# Side chains at the interface: a minibinder for Bacillus 3-oxoacyl-ACP synthase

A phenylalanine on a loop, surrounded by side chains from two binder helices, is the landmark of this site on 3-oxoacyl-ACP synthase from Bacillus. The site also includes several strands and an isoleucine-rich helix.

Target sequence: MNNTNMPKGRGMVKWTPFAAMTEQFDGIREIIKEKNKVARPILTSEEIELIENMLLCSLLSEEEVLITYYEDGYLLTNYMTVTDIDPLNCSILCTDAFYNRITLKFMDVVDAK

Starting minibinder, 79 residues: SEYERRIREIFFLIQMGQYIAKLLRSGESTEKFKELALKGAKERGISEETVEKMYKIAKENPEVKRYEETYDLVKKVLQ

Every effect described here comes from comparing modelled interfaces, so structures and outcomes alike are computed rather than measured. Each trial mutates the reference, meaning the best binder so far, and is judged against it.

## Trial 1: L36Y

Can I order L36Y without expecting to lose binding?

Result: Yes, predicted binding holds steady. Leucine and tyrosine at this helix 2 position both rest against target Y99, so the aromatic ring seems to add little. The reference keeps L36.

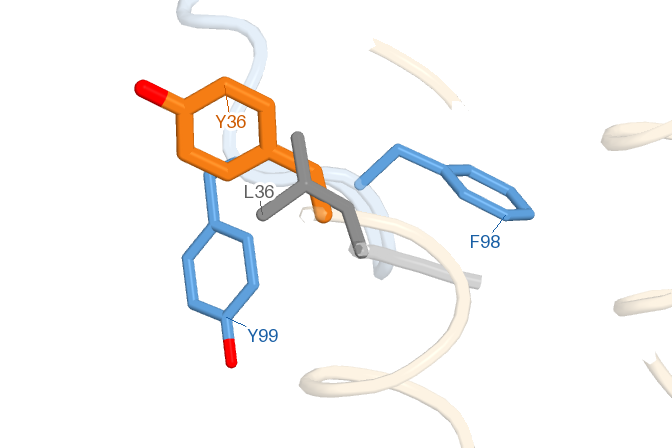
L36Y beside target F98 and Y99, with the old side chain gray, the new one orange and target residues blue. These views use one predicted model apiece and draw its polar contacts as dashes; the discussion ignores those that don't recur across predictions.

## Trial 2: R44S

Would R44S be a predicted gain or loss for binding?

Result: A large loss. On helix 2, R44 forms a salt bridge with target E64 and lies against A97. Serine is short and uncharged, which may explain why the variant has no reliable placement on the target.

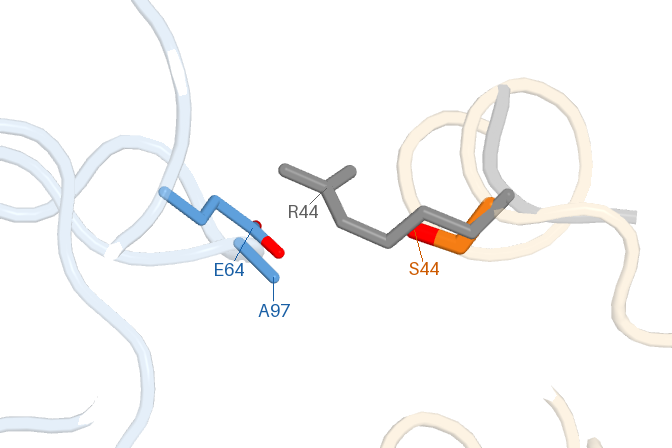
R44S, overlaid on the reference pose, with target E64 and A97.

## Trial 3: R6K

Would the R6K variant be a stronger or a weaker candidate in the model?

Result: Neither; it seems equivalent. On helix 1, R6 only grazes target P17 and M21. Lysine keeps the charge and meets target F25, while binder Y67 loses touch with target L76. The mutation is not kept.

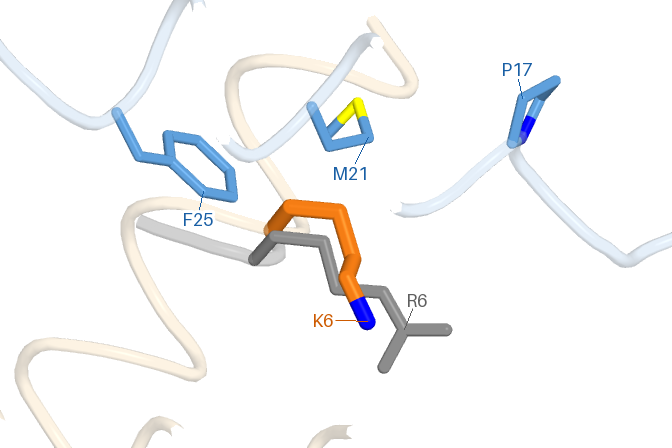
R6K with target P17, M21 and F25.

## Trial 4: R6Y+F11T

Would ordering R6Y+F11T give me a better predicted binder than I have now?

Result: No, a far worse one, with no dependable pose. While binder R6 hardly reaches the target, F11 on the same helix nestles among target I31, I32, L66, T77 and Y79. Threonine probably leaves that largely hydrophobic patch unfilled, although neither mutation is tested alone.

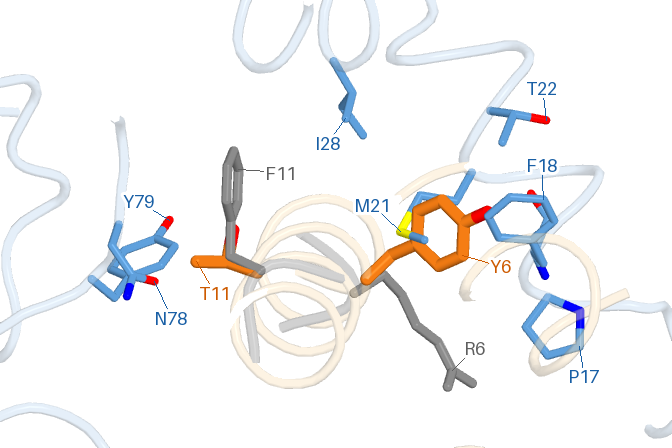
R6Y+F11T, overlaid on the reference pose, with target residues including M21, I28 and Y79.

## Trial 5: R44N

Can I order R44N and expect binding to hold?

Result: No, predicted binding drops sharply, and the pose is uncertain. Asparagine is polar but, like serine, lacks the charge and reach that let arginine pair with target E64 and cover A97. That shared shortfall plausibly explains both results.

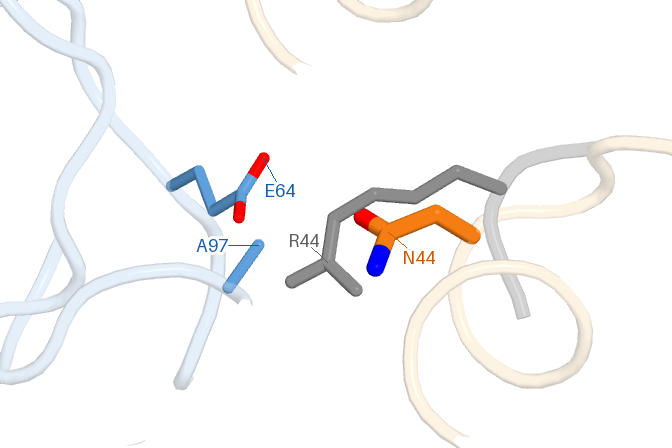
R44N with target E64 and A97.

## Trial 6: Y3R+I7F

Would Y3R+I7F be a gain or a loss for modelled binding?

Result: A large loss. In the reference's helix 1, Y3 touches target Q24, and I7 sits against target I28 and Y79. The variant cannot be placed with confidence. A ring may crowd position 7, or arginine may suit position 3 poorly; the two effects cannot be separated.

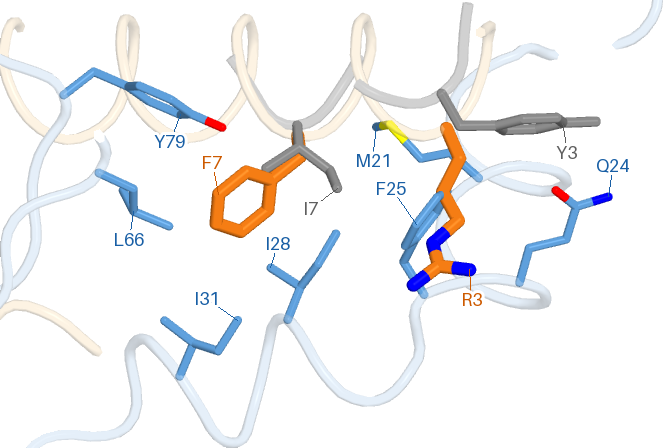
Y3R+I7F, overlaid on the reference pose, with target residues including Q24, I28 and Y79.

## Trial 7: G40L

Would G40L make a stronger or a weaker predicted binder?

Result: Weaker, it seems. G40 on helix 2 just brushes target A97 and Y99. Leucine reaches target F98 and Y99, and binder F11 picks up target N78. However, binder L36 and K39 lose Y99, and binder A37 loses F98, suggesting that the added bulk wedges the helix away from the loop.

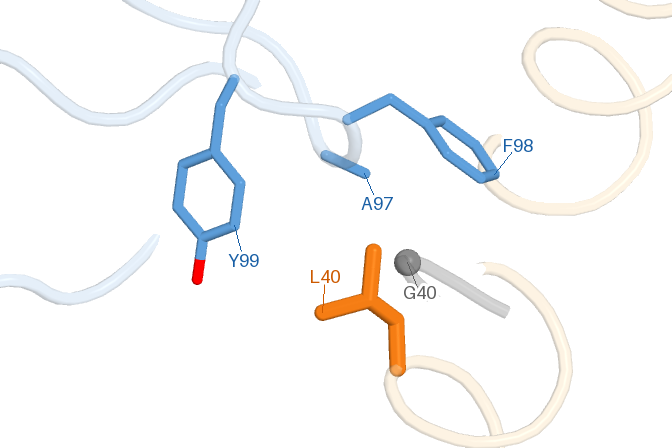
G40L with target A97, F98 and Y99.

## Trial 8: G40N

Should I expect a better binder from ordering G40N?

Result: No, a far worse one is predicted, with no trustworthy pose. Glycine apparently leaves little room for a side chain beside target A97 and Y99. Asparagine may fare worse than leucine because it also pushes a polar amide into that tight space.

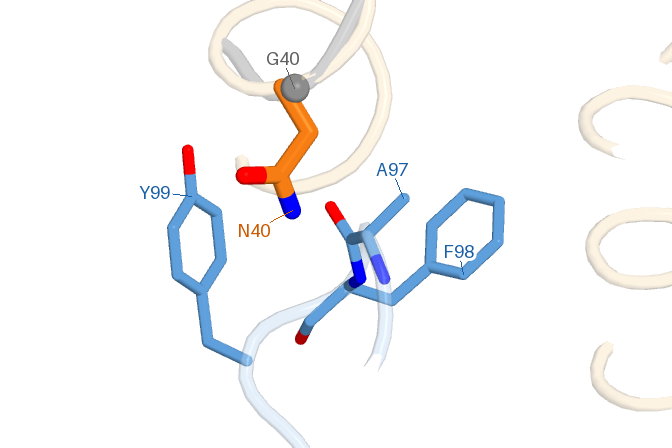
G40N, overlaid on the reference pose, with target A97, F98 and Y99.

## Trial 9: I7E

Can I order I7E without a predicted cost to binding?

Result: Yes, binding is expected to improve. Glutamate gives up isoleucine's contact with target I28 but stays against Y79 and adds a hydrogen bond to it. A carboxylate suits a tyrosine hydroxyl, which probably explains the gain. Binder Y3 also gains a backbone hydrogen bond to target Q24, while binder Y67 loses one to target E34. I7E joins the reference.

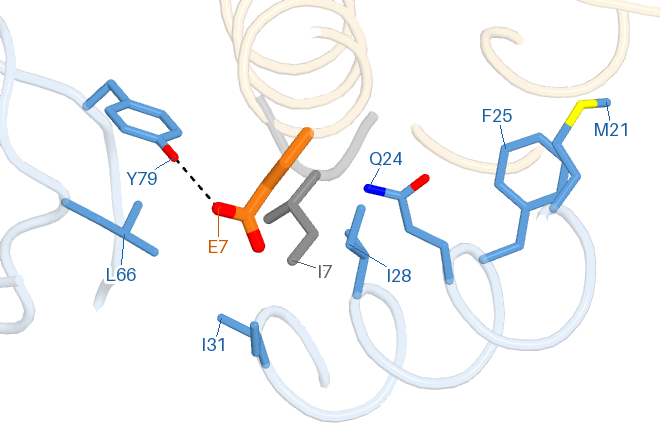
I7E with target residues including Q24, I28 and Y79.

## Trial 10: M16A+Y71E

Would M16A+Y71E be a computed gain or loss for binding?

Result: A large loss, leaving the pose in doubt. M16 on helix 1 touches target F98. Y71 on helix 4 lies against target F25, I28, R29 and I32, and hydrogen-bonds to the F25 backbone. Both mutations remove hydrophobic surface, so either or both could be responsible.

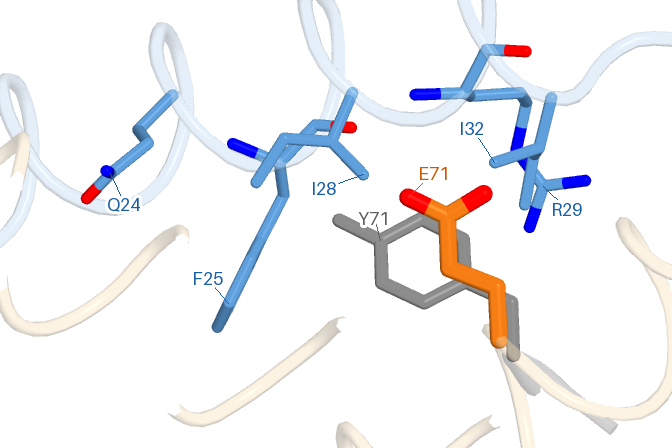
Y71E, overlaid on the reference pose, with target residues including F25, I28, R29 and I32.

## Trial 11: F33L

Would the F33L variant be modelled as a stronger or a weaker candidate?

Result: Much weaker, it seems. F33 on helix 2 meets target F98, the landmark phenylalanine, and with leucine no convincing complex emerges. Since leucine is also hydrophobic, the ring's size or flat shape probably matters.

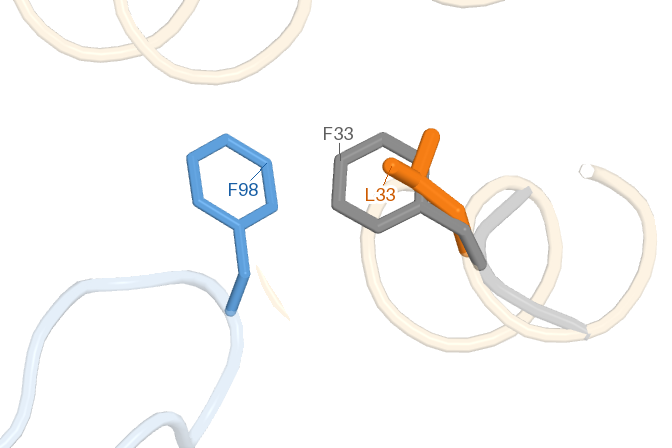
F33L, overlaid on the reference pose, with target F98.

## Trial 12: Y71L

Would ordering Y71L give me a better predicted binder?

Result: Yes, a better one. Leucine loses the hydrogen bond to the target's backbone but still touches its F25, I28, R29 and I32. Binder I10 now reaches target Q24, and binder V74 reaches target F25, so a compact hydrophobic side chain may let the helices settle closer. Y71L is carried forward.

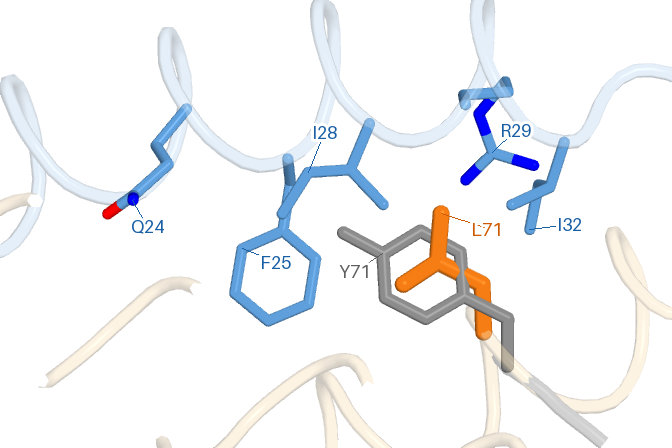
Y71L with target Q24, F25, I28, R29 and I32.

## Trial 13: R66H

Can I order R66H without expecting weaker binding?

Result: Yes, modelled binding stays about level. R66, in a binder loop, forms a salt bridge with target E34, which histidine scarcely reaches. Binder E68 gains contact with target R29; either this compensates or the bridge contributes little. The reference keeps R66.

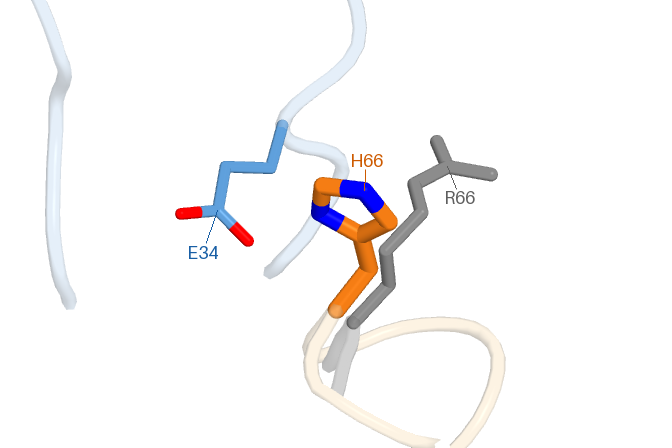
R66H with target E34.

## Trial 14: L36N+Y67Q

Would L36N+Y67Q be a gain or a loss for predicted binding?

Result: A gain. Binder N36 touches target Y99, as leucine does. On helix 4, Y67 leans on target I32 and E34, whereas glutamine leaves I32, makes a backbone hydrogen bond to E34, and hydrogen-bonds to target N78 and the T77 backbone. Binder Q15 switches its hydrogen bond from target N78 to D96. Binder E7 and F11 gain target I28 and I31 respectively, while binder E68 loses target K35.

The added hydrogen bonds are a plausible cause, but neither mutation is isolated. Both enter the reference.

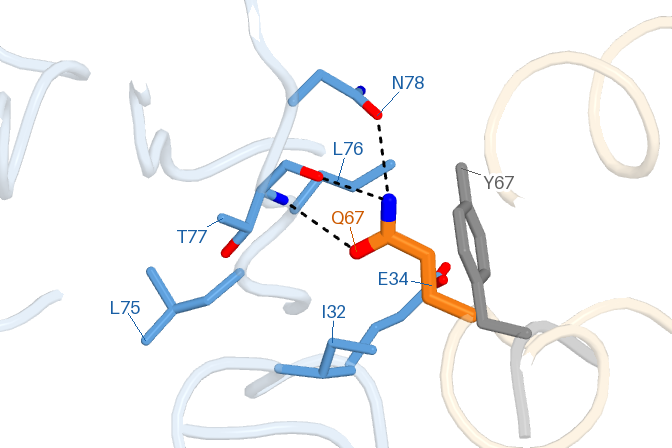
Y67Q with target residues including I32, E34, T77 and N78.

## Trial 15: Q67L

Would Q67L be a stronger or a weaker candidate, as predicted?

Result: Weaker, it seems. Leucine touches target I32 and keeps the E34 contacts, but loses the hydrogen bonds to T77 and N78. Binder Q15 swings back from target D96 to N78, and binder G40 loses a backbone hydrogen bond to target Y99. This target strand appears to prefer a polar partner, and Q67 stays.

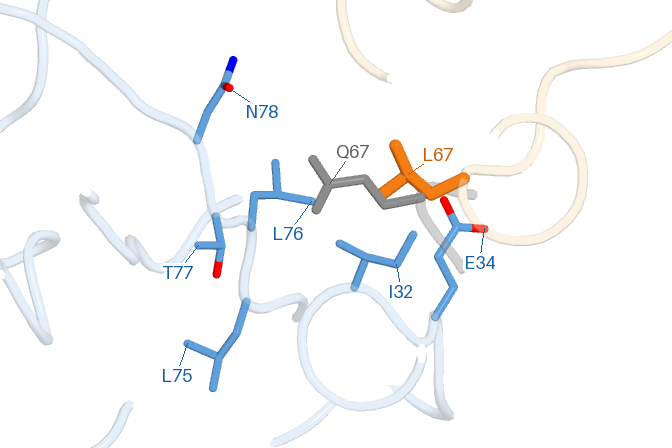
Q67L with target residues including I32, E34, T77 and N78.

## Trial 16: Y3H

Would ordering Y3H be expected to give me a better binder?

Result: No, an equivalent one is predicted. Either ring rests on target Q24, and the backbone hydrogen bond to that residue persists, so histidine seems to do the same job. The reference keeps Y3.

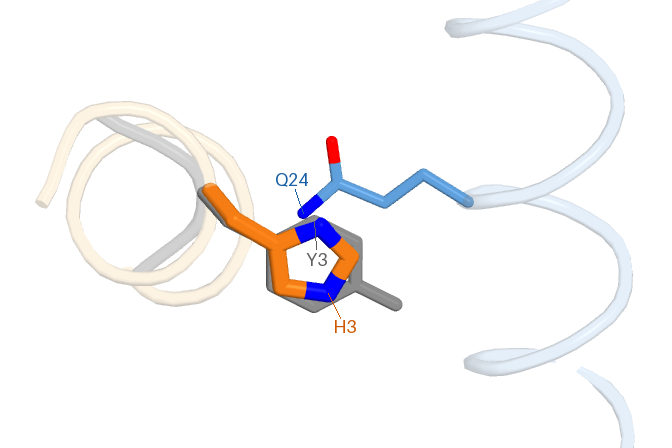
Y3H with target Q24.

## Trial 17: Q18K

Can I order Q18K without worrying about predicted binding?

Result: No, it falls steeply, and the variant finds no reliable pose. Q18 on helix 1 only skims target E34, an acidic residue that might be expected to welcome lysine. The contacts do not explain this loss, and Q18 stays.

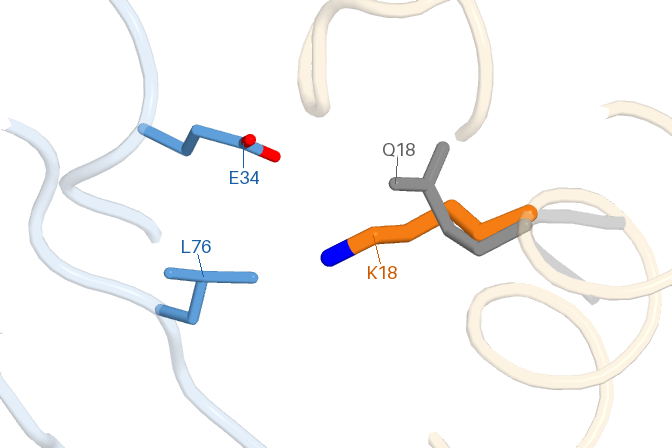
Q18K, overlaid on the reference pose, with target E34 and L76.

## The final design

The best design carries I7E+L36N+Y67Q+Y71L. It is predicted to bind far better than the start, with a confidently modelled interface.

Final sequence: SEYERREREIFFLIQMGQYIAKLLRSGESTEKFKENALKGAKERGISEETVEKMYKIAKENPEVKRQEETLDLVKKVLQ

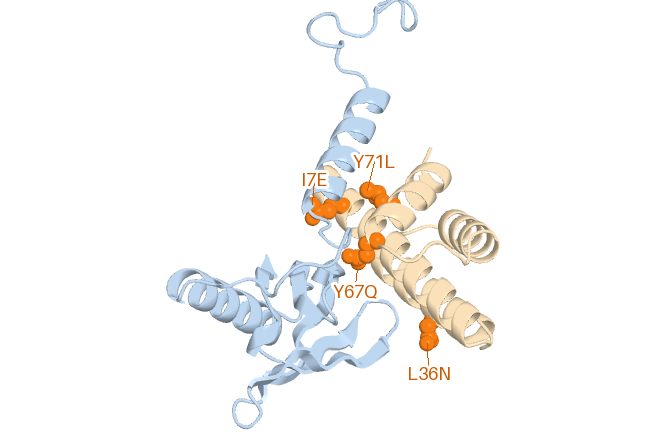
The whole final complex, with the target pale blue, the binder pale orange and side chains that differ from the start as orange spheres.

## What this target wants from a binder

Around target F98, the predictions favor a hydrophobic, largely aromatic cradle, supplied by binder F12, M16, Y19, F33 and A37. Nearby, they favor glycine at binder position 40 and a long, positive side chain at 44, which joins binder R8 in pairing with target E64.

Along the target helix bearing F25 and I28, they favor hydrophobic packing, with binder F11 spanning helix and strands and a compact leucine at 71. Toward the target's strands they favor hydrogen-bonding partners: binder E7 for target Y79, and binder Q67 for target T77 and N78.

Binder positions 3, 6, 36 and 66 tolerate the single mutations tried. The predictions argue against shortening binder R44, adding a side chain at 40, placing leucine at 33 or 67, or putting lysine at 18. On the less certain evidence of paired mutations, they also discourage stripping hydrophobic surface from positions 11, 16 and 71.